Redesigning an antibody against an Lrp/AsnC family regulator

The starting design is an antibody Fv set against a largely helical surface of a bacterial Lrp/AsnC family transcriptional regulator.

Target: MAISAYIFVECIQGKALEVNRKLAQIEGVKQSHVVTGPIDVIAFVDAADINLLGKFVVEKIQSIGGVLRTSTNIVTQ

Starting design: VH: EVQLVESGGGLVKPGGSLKLSCAASGFTFSRYWMSWVRQTPEKRLEWVAMIYADGDETYYPDSVKGRFTISRDNAKNTLYLQMSSLRSEDTAMYYCAREDAAEGLDYWGQGTLVTVSA VL: DIQMTQSPASQSASLGESVTITCLASQTIYKALAWYQQKPGKSPQLLIYAASNLADGVPSRFSGSGSGTKFSFKISSLQAEDFVSYYCQQDLPDEKTFGGGTKLEIK

Modelled complex:
Amino acid sequence: MAISAYIFVECIQGKALEVNRKLAQIEGVKQSHVVTGPIDVIAFVDAADINLLGKFVVEKIQSIGGVLRTSTNIVTQ
Amino acid sequence: EVQLVESGGGLVKPGGSLKLSCAASGFTFSRYWMSWVRQTPEKRLEWVAMIYADGDETYYPDSVKGRFTISRDNAKNTLYLQMSSLRSEDTAMYYCAREDAAEGLDYWGQGTLVTVSA
Amino acid sequence: DIQMTQSPASQSASLGESVTITCLASQTIYKALAWYQQKPGKSPQLLIYAASNLADGVPSRFSGSGSGTKFSFKISSLQAEDFVSYYCQQDLPDEKTFGGGTKLEIK
Repeated sequence: MAISAYIFVECIQGKALEVNRKLAQIEGVKQSHVVTGPIDVIAFVDAADINLLGKFVVEKIQSIGGVLRTSTNIVTQ
Repeated sequence: EVQLVESGGGLVKPGGSLKLSCAASGFTFSRYWMSWVRQTPEKRLEWVAMIYADGDETYYPDSVKGRFTISRDNAKNTLYLQMSSLRSEDTAMYYCAREDAAEGLDYWGQGTLVTVSA
Repeated sequence: DIQMTQSPASQSASLGESVTITCLASQTIYKALAWYQQKPGKSPQLLIYAASNLADGVPSRFSGSGSGTKFSFKISSLQAEDFVSYYCQQDLPDEKTFGGGTKLEIK
């Protein structure tokens, strides 16, 4: 059963655009946008299961240079 | 089987120009950011240019800004570095490198030598 | 520009020992730091990304740690092939800066 999540990404000051551009290279990232407010980028991601979501997609996002912090918000509805 | 092959290096006089090429194969070239990194005779590594996957934006350090231009032809799977107003301190081995979103510069070519000498 | 100060510039050690190499960033780069190995006559090869993650195929005797401005790279149980050069690199998405390098020599 596929799992979808919204990943909230906080970035180093001034790096949100470039981080968003790198997000587009990651398989599993369906959309991503730089947003206003306290969160810098919101990405919508799919994974085949929760283990793949955590290990492959979330860990790759956390490894992008310029990312400070991520919050994973799994879709339940 | 990712391969990056640089060419176009050689001897050039100060003030001269040279264009480097990097042929890419074994991956979808148009999906990756690309960089040029040089290694001086003193073995220092210096990043000299970066280009987005679609070619829309480029970045340079101050030491080469205005003198070097990175470009790409995604139809030919080729990266370029146009160098002008060359100086002796530009003498180096020039590497083409692929940038992965998470891992950074994950594959490098073998390099092409540029020597700037009177 | 973010400067990377790598130390030591050279280090002598024996087989089976452990060594630690450090890099200091002039401002915070959080975890945006990579470590490279370069054998003589070859191009650099990625060992560690995001400060602590091993690249594929890299032996577990290599490790990295740190965040912010201070970073360490460690080789445990040195093998003969490890006596080559190492570089750190800050890996922010719009600029790259390398440390000065460390040459590791067998005693």

Numbering runs sequentially along each chain. Every structure and outcome here comes from computation, and nothing has been measured at the bench.

Heavy-chain W33, Y52, E99 and A101 gather around the target's R21, K22 and Q25, while heavy-chain A102 rests against target K60. Light-chain Y49, A50 and N53 surround target S63, light-chain Y30 meets target L68, and light-chain P93 and D94 face target K15 and E18.

Would heavy-chain D100Q + A102S with light-chain L92A be expected to raise or lower binding? Lower it sharply, most likely. A102 lay against target K60, while D100 and L92 only grazed the target. The variant cannot be placed reliably, so no new contacts explain the loss.

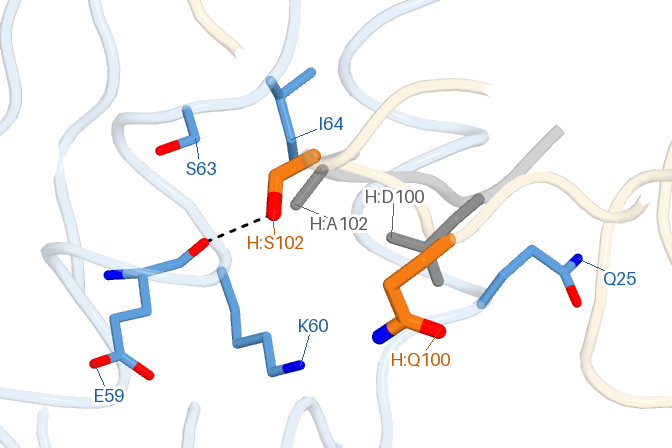
Heavy-chain D100Q + A102S near target Q25, K60 and S63, with old side chains gray, new ones orange and target residues blue. Only one of the repeated predictions is pictured each time, with dashes for its possible hydrogen bonds; the text follows the consensus of the predictions, so the two can differ.

Is heavy-chain A101L with light-chain Y30I + P93H likely to gain or lose affinity? Likely to lose a great deal. All three originals touched the target, with A101 nestled against its K22, Q25 and I26. Larger side chains at 101 and 93 may not fit, but the new pose is too uncertain to tell.

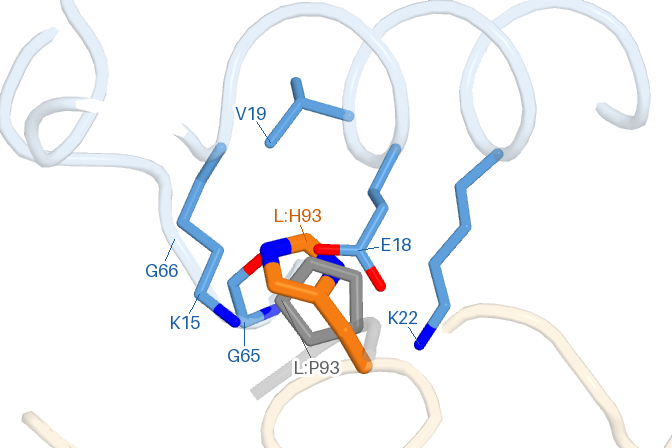
Light-chain P93H near target K15, E18, K22 and G65.

True or false: heavy-chain R31K + D54E with light-chain D94I weakens binding? False; predicted binding improves. The longer E54, in CDR-H2, reaches a salt bridge with target R21, while K31 stays peripheral. I94 gives up a salt bridge to target K15 but removes an acid from beside target E18. Either change could help, and all three edits are carried forward.

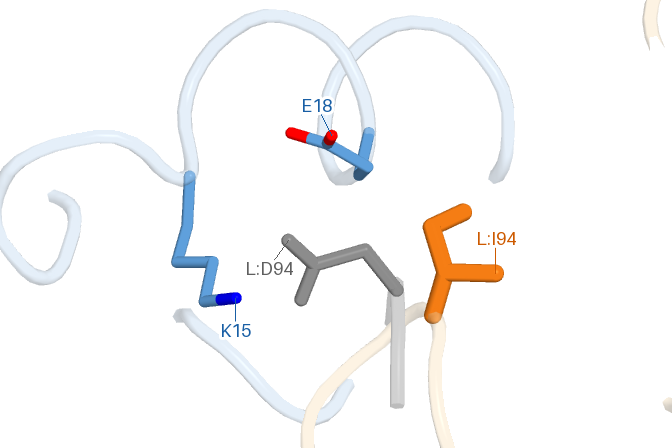
Light-chain D94I beside target K15 and E18.

Should heavy-chain D56R + D100F raise or lower binding? Lower it greatly, by prediction. D56 formed a salt bridge with target R21, whereas R56 finds no lasting partner, plausibly because like charges repel. F100 settles against target Q25, but neighboring heavy-chain A102 slips off target K60.

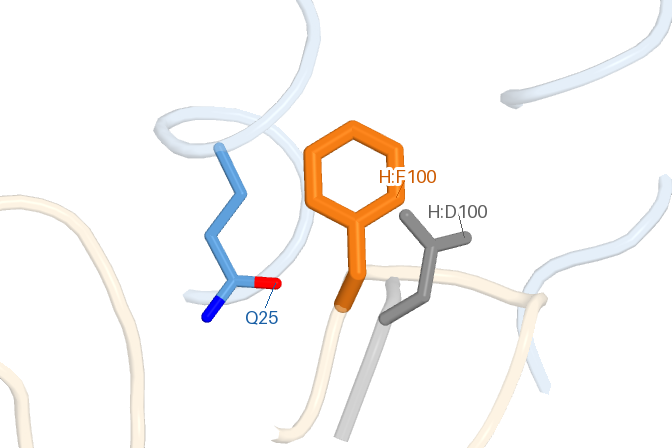
Heavy-chain D100F beside target Q25.

Does heavy-chain W33F with light-chain I94D gain or lose affinity? Likely neither; it about matches the best design so far, which stays. F33 keeps an aromatic ring against target R21 and K22. D94 recovers both its attraction to target K15 and its unfavorable closeness to E18, which may offset each other.

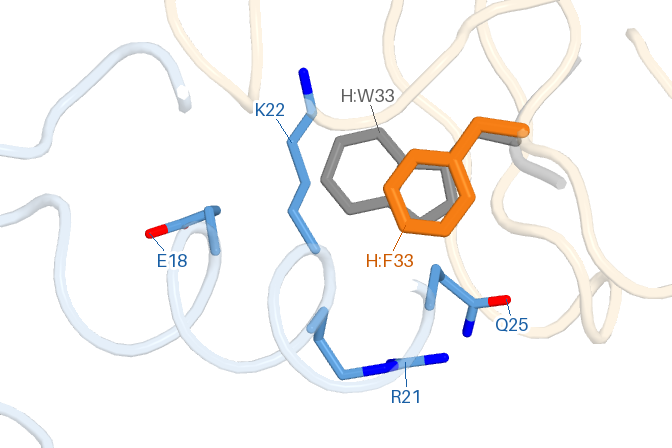
Heavy-chain W33F among target E18, R21, K22 and Q25.

Is it true that heavy-chain E57R with light-chain L92Q + I94T binds less well? True, as modelled. E57 paired with target R21, and R57 puts a positive charge there instead. Q92 loses leucine's contact with target G65, while T94 still touches target E18. Charge repulsion is a plausible contributor.

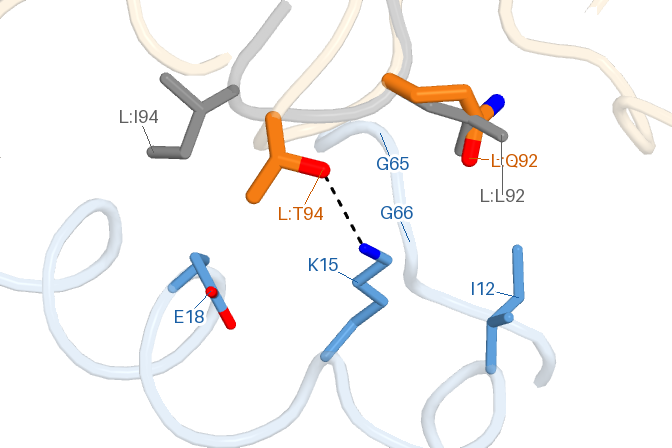
Light-chain L92Q + I94T near target I12, K15, E18 and G65.

Would heavy-chain W33Q + A102Y strengthen or weaken binding? Weaken it, most likely. Y102 spreads beyond target K60 to I26, S63 and I64, but Q33 only brushes the helix that tryptophan covered. The broader contact at 102 apparently fails to compensate, or carries its own cost.

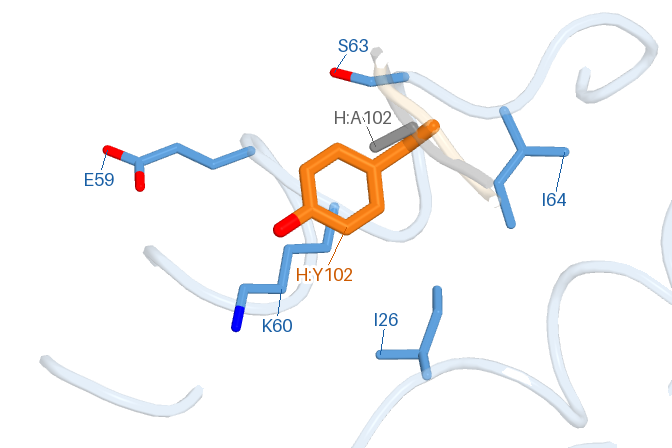
Heavy-chain A102Y among target I26, K60, S63 and I64.

Is heavy-chain D100Q + A101S likely to gain or lose affinity? Likely to lose heavily. Both edits lie in CDR-H3, where A101 fitted against target K22, Q25 and I26. Serine is more polar, and glutamine removes a charge, but without a dependable pose the cause remains open.

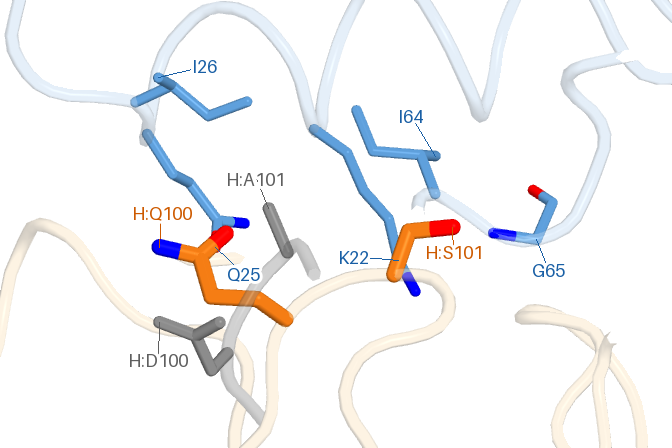
Heavy-chain D100Q + A101S, overlaid on the earlier design's pose, near target K22, Q25 and I26.

True or false: heavy-chain E54S with light-chain Y49N + A50D weakens binding? True, and the predicted drop is large. S54 forfeits the salt bridge to target R21. Framework residue N49 scarcely reaches target S63, where tyrosine lay snugly, and D50 sets a charge against that serine. Both patches may suffer.

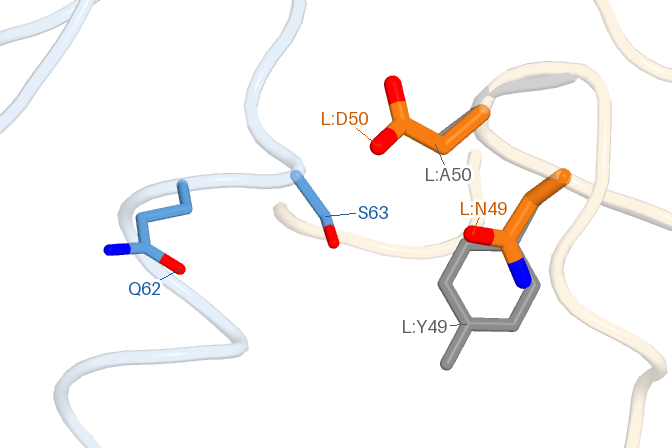
Light-chain Y49N + A50D beside target Q62 and S63.

Should heavy-chain D100T with light-chain D91Y raise or lower binding? Lower it steeply, most likely. Neither aspartate made much contact, and the variant has no trustworthy pose to explain the result. Every design replacing D100 has fared far worse, suggesting that it supports its loop, though it is never edited alone.

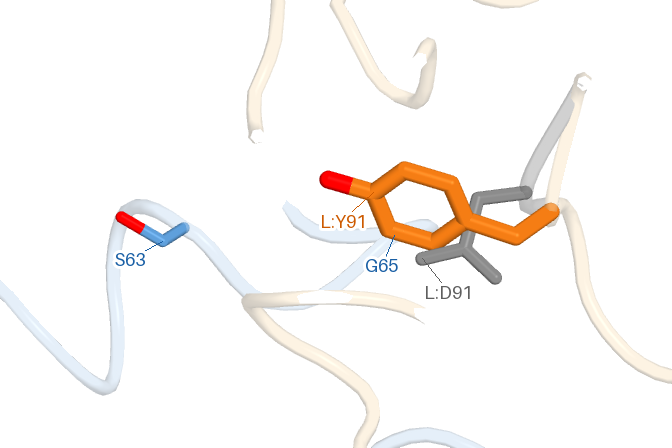
Light-chain D91Y, overlaid on the earlier design's pose, near target S63 and G65.

Does heavy-chain Y32T with light-chain I94R gain or lose affinity? It probably loses. R94 forms a salt bridge with target E18, which isoleucine simply rested against, and position 32 skims target Q25 before and after. These contacts do not explain the decline, and a new salt bridge is evidently no guarantee.

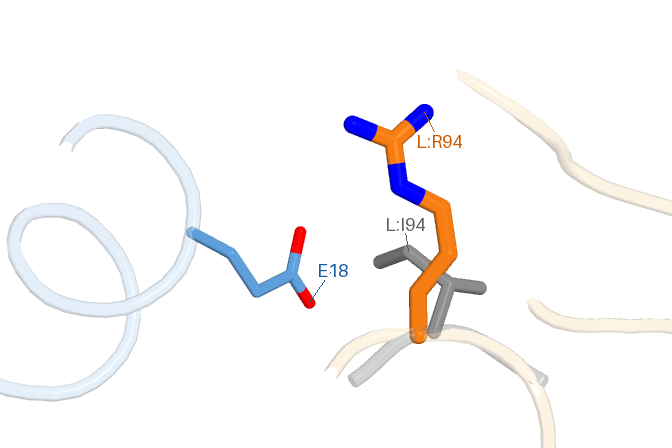
Light-chain I94R beside target E18.

Is it true that heavy-chain W33D with light-chain N53R binds less well? False; it is predicted to bind better. D33 trades aromatic contact for a salt bridge to target K22 and a hydrogen bond to Q25. R53 keeps the hydrogen bond to target S63 and adds a salt bridge to E59. Each complements a nearby charge, a plausible shared explanation, and both are kept.

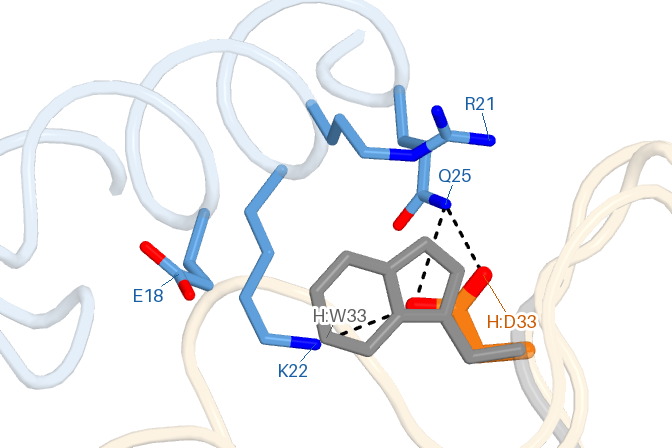
Heavy-chain W33D among target E18, R21, K22 and Q25.

Would heavy-chain E99F with light-chain Y49N + R53G be expected to raise or lower binding? Lower it considerably, most likely. F99 touches target K22 but cannot pair with its charge as glutamate did. N49 and G53 let go of the target's E59 and S63 patch, so both chains probably lose support.

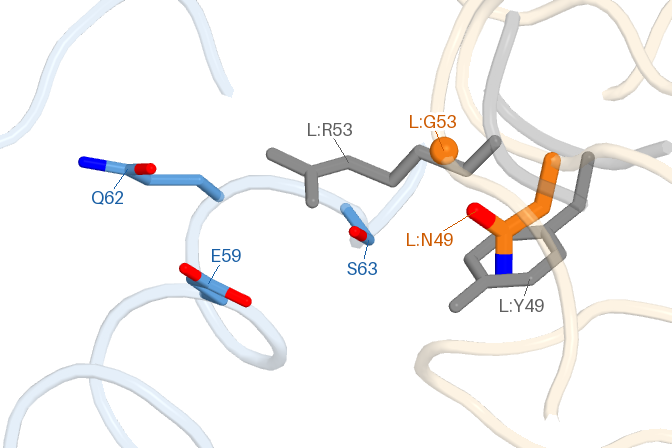
Light-chain Y49N + R53G near target E59, Q62 and S63.

Is heavy-chain D56E with light-chain L92Y likely to gain or lose affinity? Likely to lose. Y92 makes fuller contact than leucine, lying against target I12 and K15. E56 keeps its charge yet drops the salt bridge to target R21, which heavy-chain D33 picks up. The contacts leave the cause unclear.

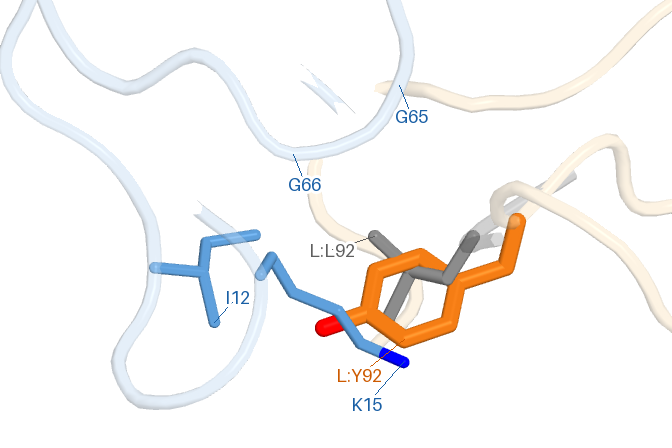
Light-chain L92Y near target I12, K15, G65 and G66.

True or false: heavy-chain A53Q with light-chain P93E weakens binding? False; modelled binding is stronger. Q53 lies along target Q25 and hydrogen-bonds to it, where alanine hardly reached. E93 replaces proline's contacts, including a backbone hydrogen bond to target K15, with a salt bridge to that lysine. These gains seem to outweigh heavy-chain D56 leaving target R21 and light-chain I94 leaving E18. Both edits are carried forward.

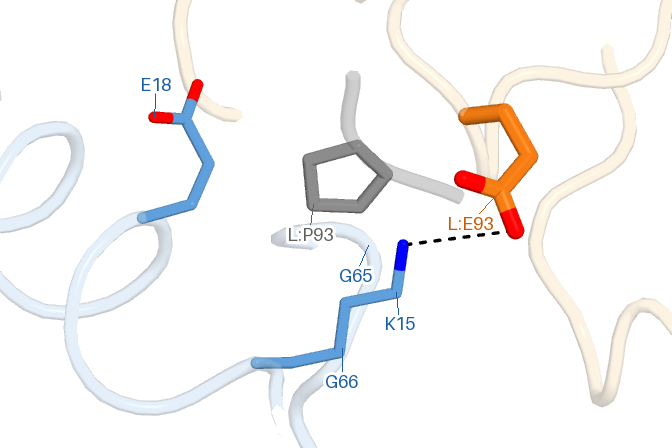
Light-chain P93E near target K15, E18 and G65.

Should heavy-chain A102S with light-chain Y30F + Y49L raise or lower binding? Lower it, most likely. S102 adds a hydrogen bond to the backbone of target K60, and F30 preserves contact with target I12 and L68. However, L49 loses target S63, and light-chain R53 loses its salt bridge to target E59, which may outweigh the gain.

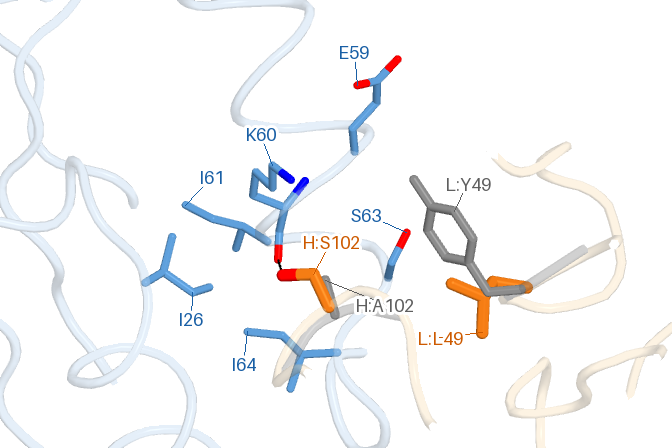
Heavy-chain A102S and light-chain Y49L near target E59, K60 and S63.

The best design overall combines heavy-chain R31K + W33D + A53Q + D54E with light-chain N53R + P93E + D94I. Its interface is modelled with confidence, and it is predicted to bind far better than the start.

Final design: VH: EVQLVESGGGLVKPGGSLKLSCAASGFTFSKYDMSWVRQTPEKRLEWVAMIYQEGDETYYPDSVKGRFTISRDNAKNTLYLQMSSLRSEDTAMYYCAREDAAEGLDYWGQGTLVTVSA VL: DIQMTQSPASQSASLGESVTITCLASQTIYKALAWYQQKPGKSPQLLIYAASRLADGVPSRFSGSGSGTKFSFKISSLQAEDFVSYYCQQDLEIEKTFGGGTKLEIK

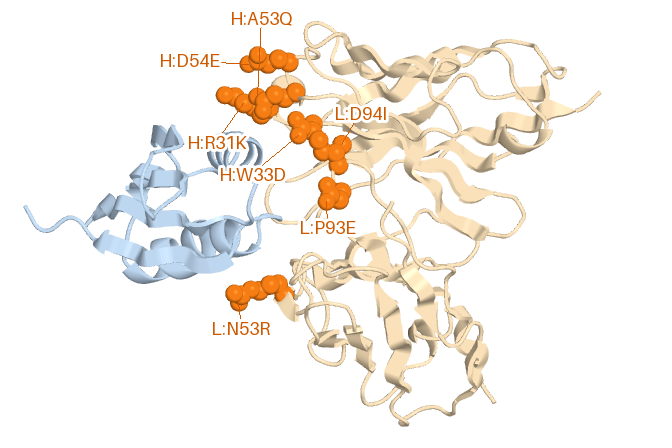
The whole final complex, with the target pale blue, the binder pale orange and side chains that differ from the start as orange spheres.

What does this target want from a binder? The predictions favor matched charges: acids at heavy-chain 33 for target R21 and K22, heavy-chain 103 for target K60 and light-chain 93 for target K15, plus arginine at light-chain 53 for target E59. They also favor hydrogen-bonding partners, with heavy-chain Q53 at target Q25 and heavy-chain Y52 at target E18.

Around these, they favor small alanines at heavy-chain 101 and 102, light-chain Y49 and A50 against target S63, an aromatic at light-chain 30 over target I12 and L68, and leucine at light-chain 92. They disfavor positive charges near target R21, replacing light-chain Y49, and removing the acids at heavy-chain 54, 99 or 100. Because edits always came in groups, each preference is an inference from combinations.